# Interface mutations in a minibinder against a Bacteroidota nucleic acid-binding protein

The target is a nucleic acid-binding protein from Bacteroidota, or possibly one domain of it. The site is a largely helical surface, rich in leucine and bordered by charged and polar residues. All structures and binding effects described here are computational predictions, not experimental measurements.

Target sequence: MPDVVIADTSCLILLYKIDELDLLCQLYGKVIITQDVANEFIHRVPDWIEISQDVDKQLQALLELELDKGEASSISLALKIRNATLILDDLKARKVADKLELIYTGTFGMIVKSKLAGIIESVKPIIVKIKGTNFRISEKIIEETLREAGER

Starting binder, 89 residues: MKKKDRYYRIKFMNIRAYFIQEGDKQYFLVKEDGEAKIADKREDVIEGLYALFREIRKNRGEPYSVEPISEKEAKKALKEFEKAYKKQQ

Modelled complex:
């Protein structure tokens, strides 16, 4: 289990839209976001999400050569923390995290973990909720999520 | 989107480095243990930056700085690195 979980904007927005933001708390307890991610999220941040002020803005500026502000700030924060896990969905951000030898998972990986931990009984209702939004999800990701959750 | 000119000086332990962007041109200049290196292709510039970030992460607790610098300072650094690099050949 990671000491610190750092969430990116895409994870927060998706979970908020499907009214499942609490899964982060139930699975991880406390989650950290950067101020830039909080600004991008634009909704009220629950008390169990900590907004970190420890982001190195100059280091972030160099990461922004390749990444959007939210991603760059999150990775910049993770560089300072020994046992951090990032929740990242963007492929380019994941490639940067790989090159920096950082640990990450995705939003659907977190959803699978919630099922395997017994927090939810099935990922299928979550997938149905996601399909009810304007969020685009590939059939490949759906199949992988079901398979990893042991529901296919 | 417009390209921005950006100039940074980076100090970390015995490493002295510069990131220089002028329009479409990028440089990453690194001096470590007396050896000067110049990256002037995008792939090499990015790999150089990430190698430095990995060293910073590996050595958490060691102070570092990333400071914006002027175009004048950046051009001076580039000339100094080019001179040092040729001397090493």
């Amino acid at each position: 289990m990671p000491d610190v979980v750092i969430a990116d904007t895409s994870c927060l927005i998706l979970l908020y839209k499907i009214d499942e933001l609490d899964l982060l708390c139930q699975l991880y307890g406390k989650v950290i976001i950067t101020q830039d991610v909080a600004n991008e999220f634009i909704h009220r941040v629950p008390d169990w999400i900590e907004i970190s002020q420890d982001v190195d803005k100059q280091l972030q500026a160099l990461l922004e050569l390749e990444l959007d502000k939210g991603e760059a700030s999150s990775i910049s924060l993770a560089l300072k923390i020994r046992n951090a896990t990032l929740i990242l969905d963007d492929l380019k951000a994941r490639k940067v995290a790989d090159k920096l030898e950082l640990i990450y998972t995705g939003t659907f990986g977190m959803i699978v973990k919630s099922k395997l931990a017994g927090i939810i009984e099935s990922v299928k209702p979550i997938i149905v909720k996601i399909k009810g939004t304007n969020f685009r999800i590939s059939e490949k990701i759906i199949e992988e999520t079901l398979r990893e959750a042991g529901e296919r | 989107m417009k390209k921005k000119d950006r100039y940074y000086r980076i100090k970390f332990m015995n490493i002295r480095a510069y990131f220089i962007q002028e329009g479409d041109k990028q440089y990453f200049l690194v001096k470590e243990d007396g050896e000067a290196k110049i990256a002037d292709k995008r792939e090499d510039v990015i790999e150089g930056l990430y190698a430095l970030f990995r060293e910073i992460r590996k050595n958490r607790g060691e102070p570092y700085s990333v400071e914006p610098i002027s175009e004048k300072e950046a051009k001076k650094a580039l000339k100094e690195f080019e001179k040092a690099y040729k001397k090493q050949q």

The binder's first helix lies across the site, presenting Arg42, Ile46, Leu49, Tyr50, Phe53, Arg54 and Arg57. Its strands contribute Tyr8, Phe19 and Val66, and its loop residues Arg60 and Tyr64 also meet the target. All mutations are in the binder. Each mutant is made from and compared with the parent, the best design at that point.

## 1. Tyr50Phe and Arg60Lys

Together, Tyr50Phe and Arg60Lys leave predicted affinity about unchanged. Phe50 keeps the tyrosine's contacts with target Val96, Lys99 and Leu100 and also meets Glu66, suggesting that the hydroxyl is dispensable in this parent. Lys60 retains the positive charge and stays against target Arg82, though it leaves Lys80. The starting design remains the parent.

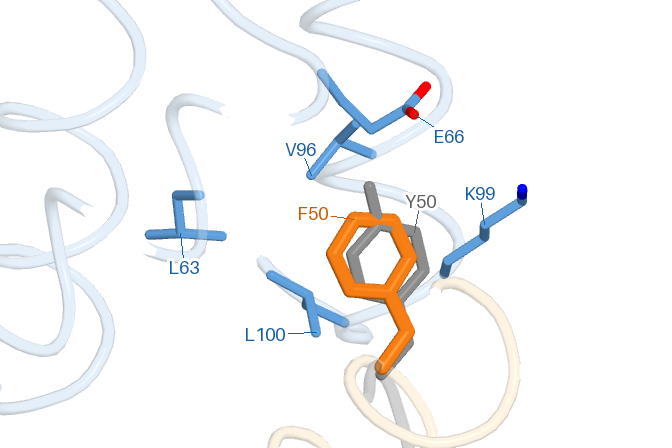
Tyr50Phe, with the old side chain in gray, the new one in orange, and target Leu63, Glu66, Val96, Lys99 and Leu100 in blue. Here and below, any dashes link polar atoms that lie close in one sampled model; the description keeps to bonds found in a majority of the models.

## 2. Phe53Asp and Tyr64Asn

With Phe53Asp and Tyr64Asn, the binder is predicted to bind far less tightly. In the parent, Phe53 sits among target Leu59, Leu62, Leu63 and Leu100, while binder Tyr64 hydrogen-bonds to target Asp56. The mutant cannot be placed reliably on the target. Burying a carboxylate among leucines is probably costly, although the shorter side chain at position 64 may contribute.

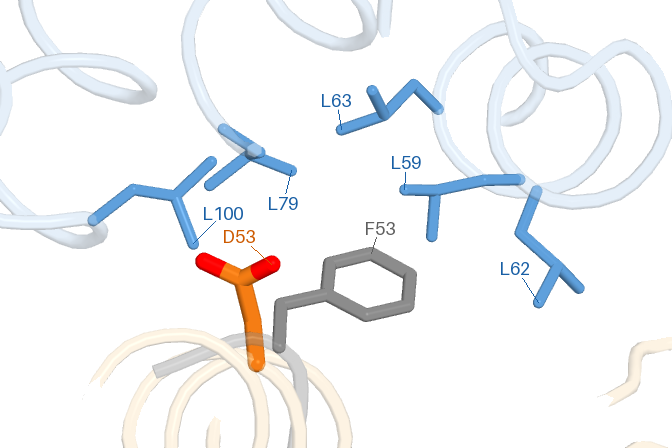
Phe53Asp, overlaid on the parent's pose, with target Leu59, Leu62, Leu63, Leu79 and Leu100.

## 3. Arg6Asn and Glu47Arg

Predicted binding worsens with Arg6Asn and Glu47Arg. Arg6, on the binder's first strand, only grazes target Ala61 and Leu65, and asparagine grazes Leu65 alone. Helix position 47 has no persistent target contact in either form, and binder Val66 gains a backbone hydrogen bond to target Gln58. These contacts do not explain the decline.

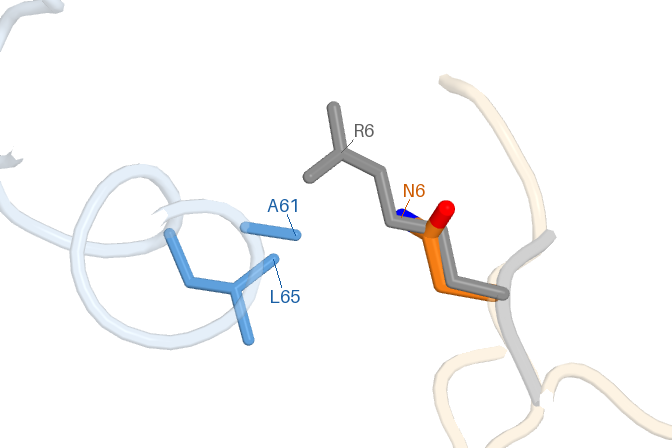
Arg6Asn beside target Ala61 and Leu65.

## 4. Phe53Ser and Tyr64Thr

Computationally, the binder carrying Phe53Ser and Tyr64Thr binds far less favorably than the parent. Small polar side chains replace the rings that met the target's leucine cluster and Asp56, and no dependable bound arrangement emerges. Neither replacement is charged, so losing aromatic bulk at these positions appears damaging in itself.

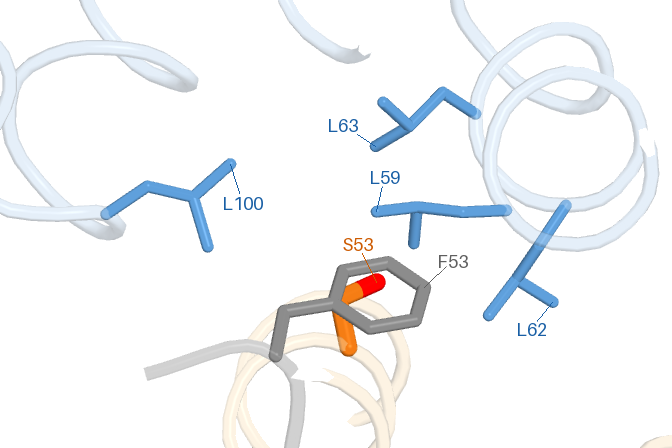
Phe53Ser with target Leu59, Leu62, Leu63 and Leu100.

## 5. Arg57Asp

Arg57Asp sharply lowers predicted affinity. The parent's arginine extends from the helix to lie against target Leu79 and Leu102, whereas the mutant's position on the target is uncertain. This single mutation shows that position 57 is sensitive. Aspartate presumably lacks the reach of arginine and brings negative charge toward a nonpolar surface.

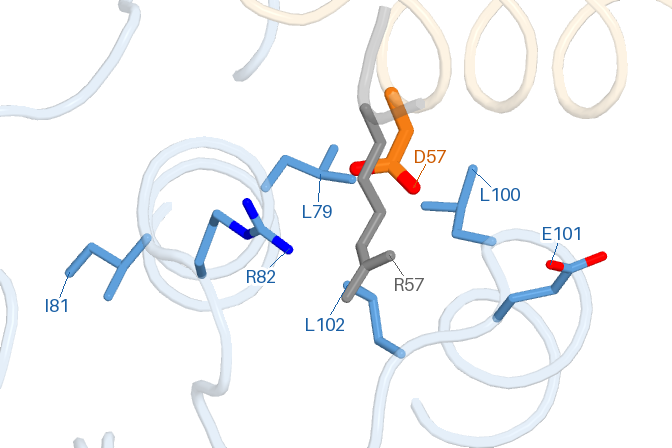
Arg57Asp with target Leu79, Ile81, Arg82, Leu100, Glu101 and Leu102.

## 6. Arg42Tyr and Leu49Tyr

With Arg42Tyr and Leu49Tyr, the binder is expected to bind less tightly. At position 42, a salt bridge to target Glu66 becomes a hydrogen bond. Binder Leu49 rests against target Leu62, but the larger tyrosine only brushes Leu62, Leu65 and Glu66. New contacts from binder Tyr64 to target Leu59 and from binder Val66 to target Gln58 apparently do not compensate.

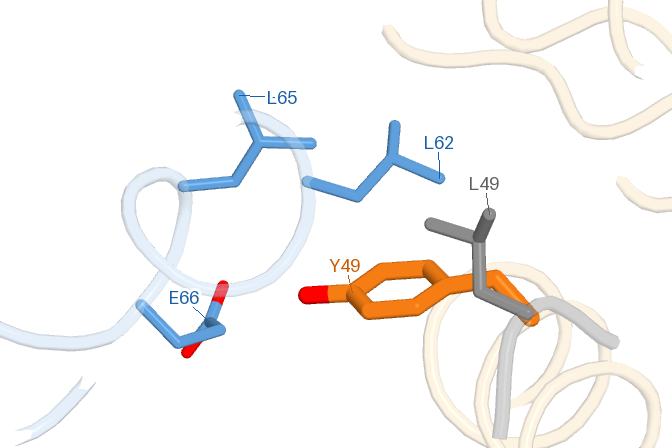
Leu49Tyr beside target Leu62, Leu65 and Glu66.

## 7. Phe53Asn and Arg57Glu

Predicted binding worsens greatly with Phe53Asn and Arg57Glu. Both original side chains lie against target leucines, and their replacement leaves no well-defined complex. The result fits the earlier mutants at these positions: shorter polar or acidic residues seem poorly suited to this hydrophobic surface. The starting design is still the parent.

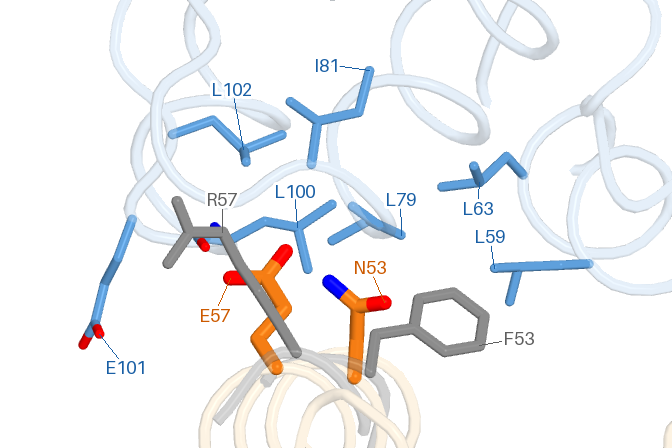
Phe53Asn and Arg57Glu, overlaid on the parent's pose, with target residues including Leu59, Leu63, Leu79, Leu100 and Leu102.

## 8. Phe19Tyr and Ala51Ser

Computationally, the binder carrying Phe19Tyr and Ala51Ser binds more favorably than the parent. Tyr19, on the second strand, covers target Leu62 and Leu65 as phenylalanine did, while helix position 51 makes no lasting target contact before or after. Each mutation adds a hydroxyl, but the contacts neither explain the gain nor assign it to one position. Both mutations are carried forward.

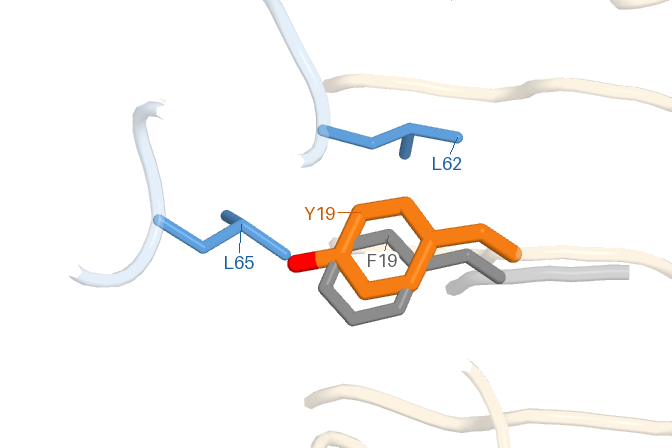
Phe19Tyr beside target Leu62 and Leu65.

## 9. Gln21Tyr and Arg54Ile

Gln21Tyr and Arg54Ile together lower predicted affinity. Binder Arg54 hydrogen-bonds to the backbone of target Lys99 and lies along Lys99, Leu100 and Glu101. Isoleucine, which has no side-chain donor, keeps only Leu100 and Glu101. Binder position 21 loses a marginal contact with target Leu65, and binder Tyr8, Arg42 and Leu49 also lose contacts, so the cost may be distributed.

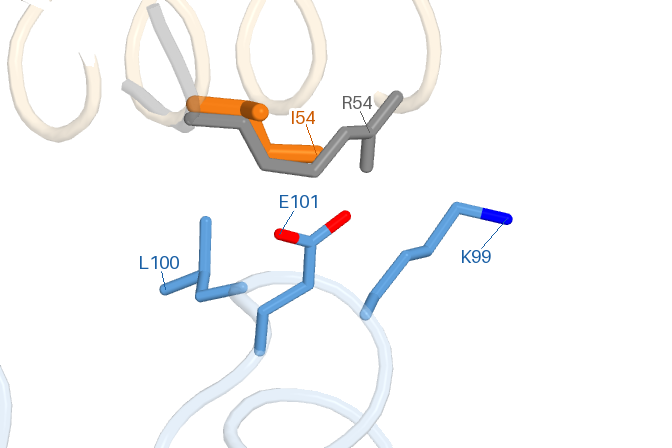
Arg54Ile with target Lys99, Leu100 and Glu101.

## 10. Leu49Phe and Arg57Val

With Leu49Phe and Arg57Val, the binder is predicted to bind much less tightly. Phe49 reaches target Leu65 as well as Leu62, while binder Val57 keeps target Leu79 but loses Leu102. Binder Arg42 gives up its hydrogen bond to the target Leu65 backbone and approaches the like-charged target Lys92. Hydrophobicity alone may be insufficient at position 57, though the bulkier Phe49 could share responsibility.

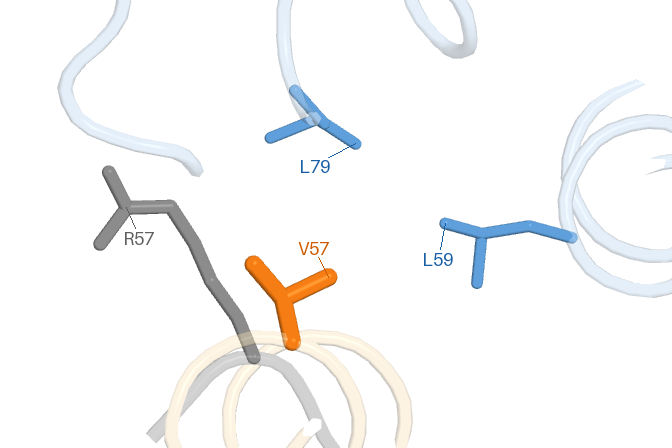
Arg57Val, with the parent overlaid on the mutant's pose, near target Leu59 and Leu79.

## 11. Tyr19Glu and Arg57Met

Modelled binding deteriorates severely with Tyr19Glu and Arg57Met. No reliable placement is found for the mutant. Glutamate substitutes a charge for the ring covering target Leu62 and Leu65. Methionine offers target Leu79 and Leu102 a long nonpolar chain but lacks arginine's charged, hydrogen-bonding tip. Either change could account for the loss.

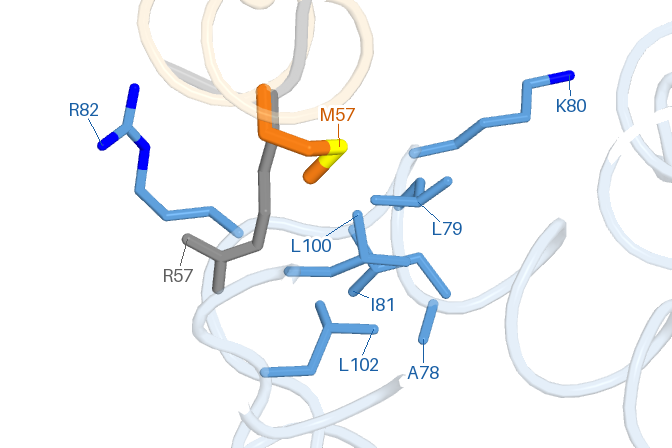
Arg57Met, overlaid on the parent's pose, with target Ala78 through Arg82, Leu100 and Leu102.

## 12. Leu49Ile and Arg60Glu

Computationally, the binder carrying Leu49Ile and Arg60Glu compares unfavorably with the parent. Binder Arg60 lies against target Ile81 and Arg82, and glutamate forms a salt bridge with the latter. However, the β-branched binder Ile49 loses target Leu62 and only skims Leu65, and binder Tyr8 leaves target Gln58. The lost packing may outweigh whatever the charge pair provides.

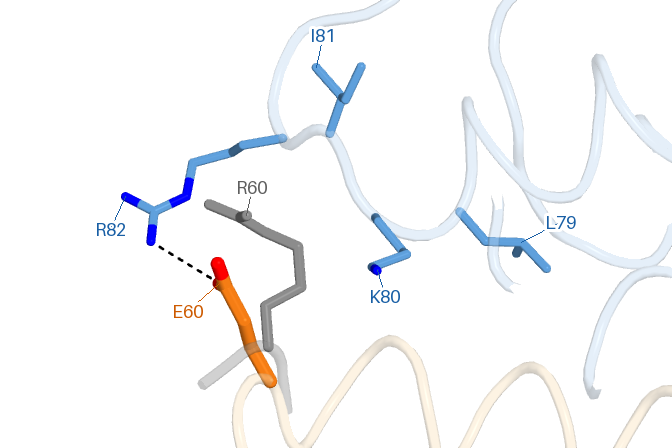
Arg60Glu with target Leu79, Lys80, Ile81 and Arg82.

## 13. Arg42Glu and Arg57Met

Arg42Glu and Arg57Met greatly reduce predicted affinity. Position 42 loses its salt bridge to target Glu66, which glutamate probably repels, and its hydrogen bond to the target Leu65 backbone. Binder Met57 retains target Leu79 but not Leu102. The whole binder shifts: its Tyr8 and Tyr19 leave target Leu62, and its Ile10 moves in.

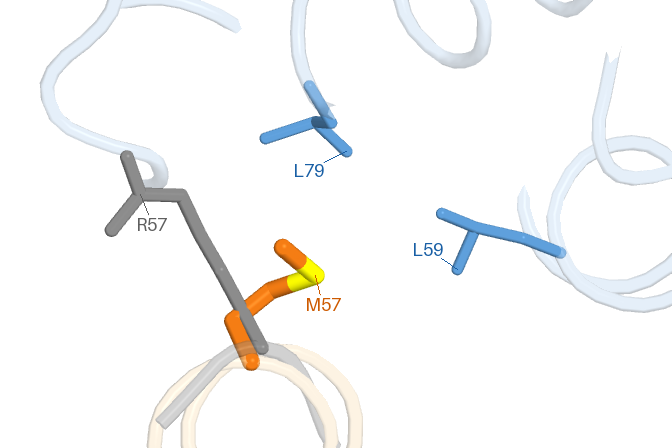
Arg57Met, with the parent overlaid on the mutant's pose, near target Leu59 and Leu79.

## 14. Arg42Leu and Arg60Ser

With Arg42Leu and Arg60Ser, the modelled binder holds the target less tightly. Leu42 cannot reproduce arginine's polar interactions with target Leu65 and Glu66, and it disengages. Binder Ser60 gives up target Ile81 and Arg82 for a glancing contact with Leu79. Since both positions lose contact, the decline cannot be attributed to either alone. The parent remains mutant 8.

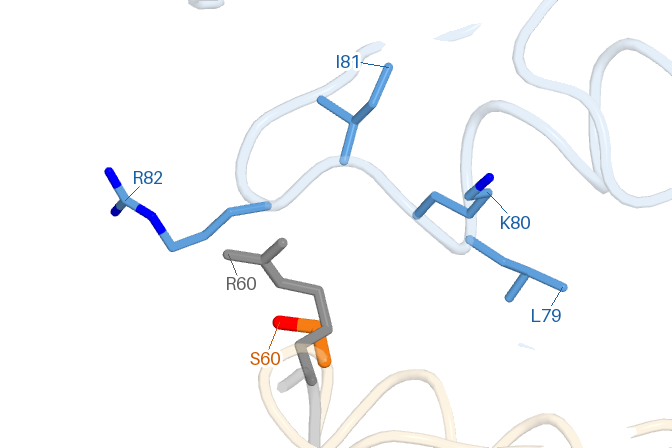
Arg60Ser beside target Leu79 through Arg82.

## 15. Arg60Pro

Predicted binding improves greatly with Arg60Pro. Proline keeps contact with target Arg82 but not Ile81. Binder Arg57 gains a salt bridge to target Glu101 and binder Tyr64 settles against target Asp56, although binder Leu49 leaves target Leu62. Proline may restrain the loop in a shape that suits its neighbors. Removing positive charge near target Arg82 could also help, but the paired glutamate and serine mutants give no support for that. Pro60 is carried forward.

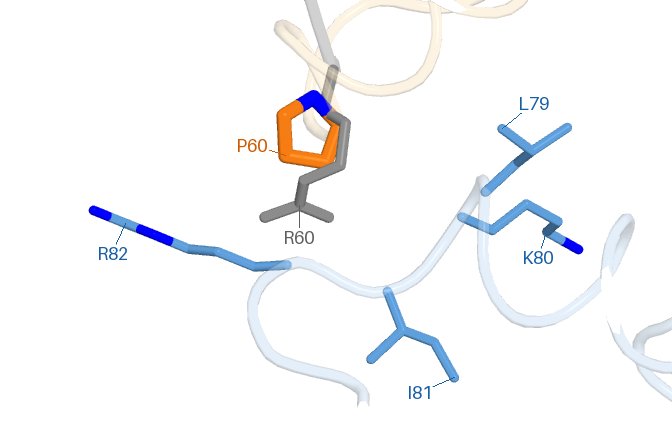
Arg60Pro with target Leu79, Lys80, Ile81 and Arg82.

## 16. Pro60Leu and Val66Leu

Computationally, the binder carrying Pro60Leu and Val66Leu compares favorably with the parent. Leu60 meets target Lys80 as well as Arg82. On the binder's fifth strand, Leu66 extends beyond valine's contact with target Gln58 to Leu59 and Leu62. Binder Leu49 regains target Leu62, and binder Tyr50 reaches target Leu63 and hydrogen-bonds to Glu66, which loses its salt bridge with binder Arg42. Broader nonpolar packing plausibly explains the gain, though neither mutation is isolated. Both are retained.

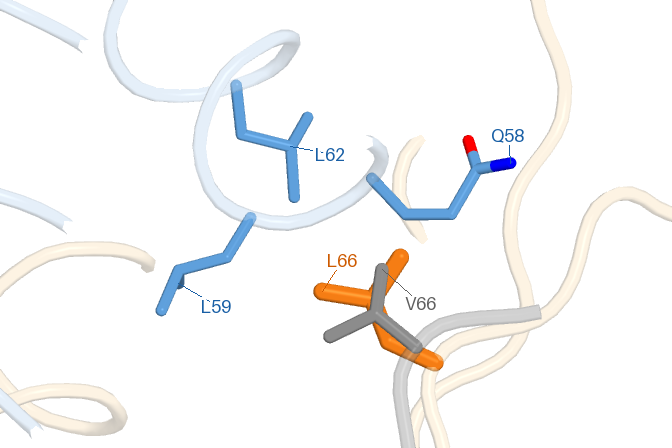
Val66Leu with target Gln58, Leu59 and Leu62.

## 17. Leu60Ala

Leu60Ala lowers predicted affinity. Alanine stays against target Arg82 and adds a backbone hydrogen bond to it, but no longer reaches Lys80. Binder Tyr50 loses target Leu63 and its hydrogen bond to Glu66, and binder Arg57 loses a hydrogen bond to the target Ala78 backbone, although the salt bridge from binder Arg42 returns. Leucine's bulk may help seat the neighboring helix.

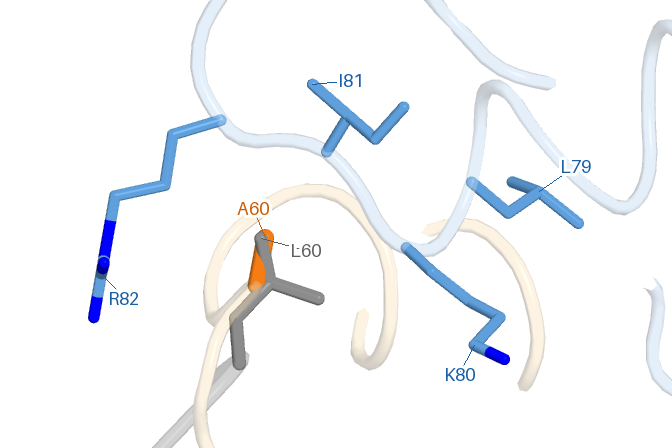
Leu60Ala beside target Leu79 through Arg82.

## 18. Phe53Tyr and Leu66Ile

With Phe53Tyr and Leu66Ile, the binder is expected to bind far less tightly. Both positions keep their target partners: Leu59, Leu62, Leu63, Leu79 and Leu100 for position 53, and Gln58, Leu59 and Leu62 for position 66. Elsewhere, binder Tyr8, Tyr50 and Arg54 lose some packing. Burying a hydroxyl among leucines is a plausible cause, but isoleucine's different branching cannot be excluded. Neither mutation is kept.

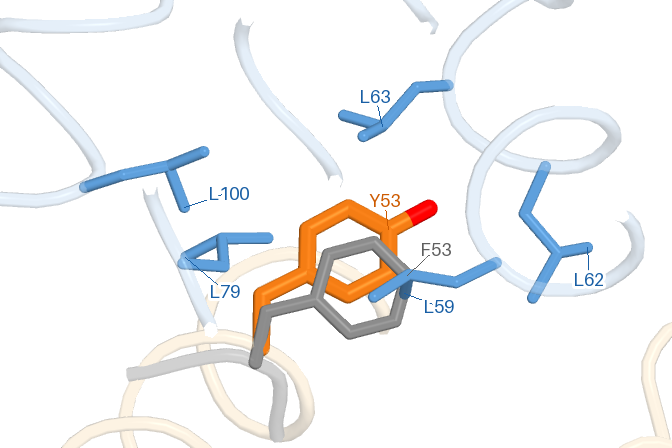
Phe53Tyr with target Leu59, Leu62, Leu63, Leu79 and Leu100.

## Final design and interface preferences

The best design is mutant 16, which differs from the start by Phe19Tyr, Ala51Ser, Arg60Leu and Val66Leu. It is predicted to bind far better than the starting binder, and its interface is modelled with confidence.

Final sequence: MKKKDRYYRIKFMNIRAYYIQEGDKQYFLVKEDGEAKIADKREDVIEGLYSLFREIRKNLGEPYSLEPISEKEAKKALKEFEKAYKKQQ

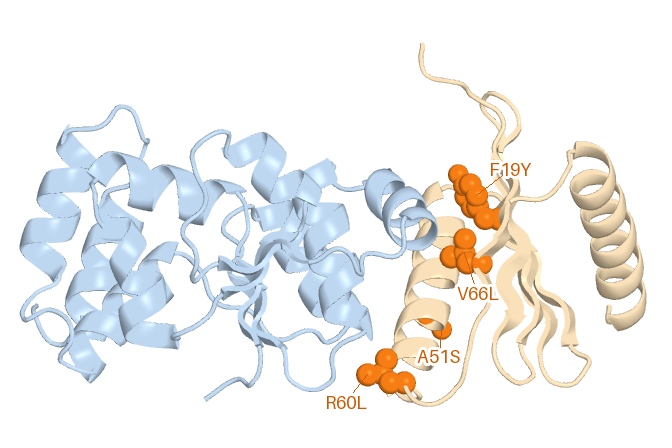
The final complex, with the target in pale blue, the binder in pale orange, and side chains that differ from the start as orange spheres.

The predictions favor a binder helix that presents phenylalanine at position 53 and arginine at 57. In the final design, Phe53 fills the target's leucine cluster, while Arg57 lies along target Leu79 and Leu102 and hydrogen-bonds to the backbones of target Ala78, Leu79, Ile81 and Arg82. Every mutant altering either position fares far worse, although only Arg57Asp does so without a second mutation.

Around this center, the predictions favor aromatic rings at binder positions 19 and 50 and leucines at 49 and 66 to cover the nonpolar surface, with arginines at 42 and 54 to reach the target backbone. These preferences rest on paired mutations and are less certain. At loop position 60, proline is preferred to arginine and leucine to alanine, suggesting that either restraint or nonpolar bulk is useful. The substitutions to avoid are polar groups at 53, shorter side chains at 57, and acidic residues at 19 or 42.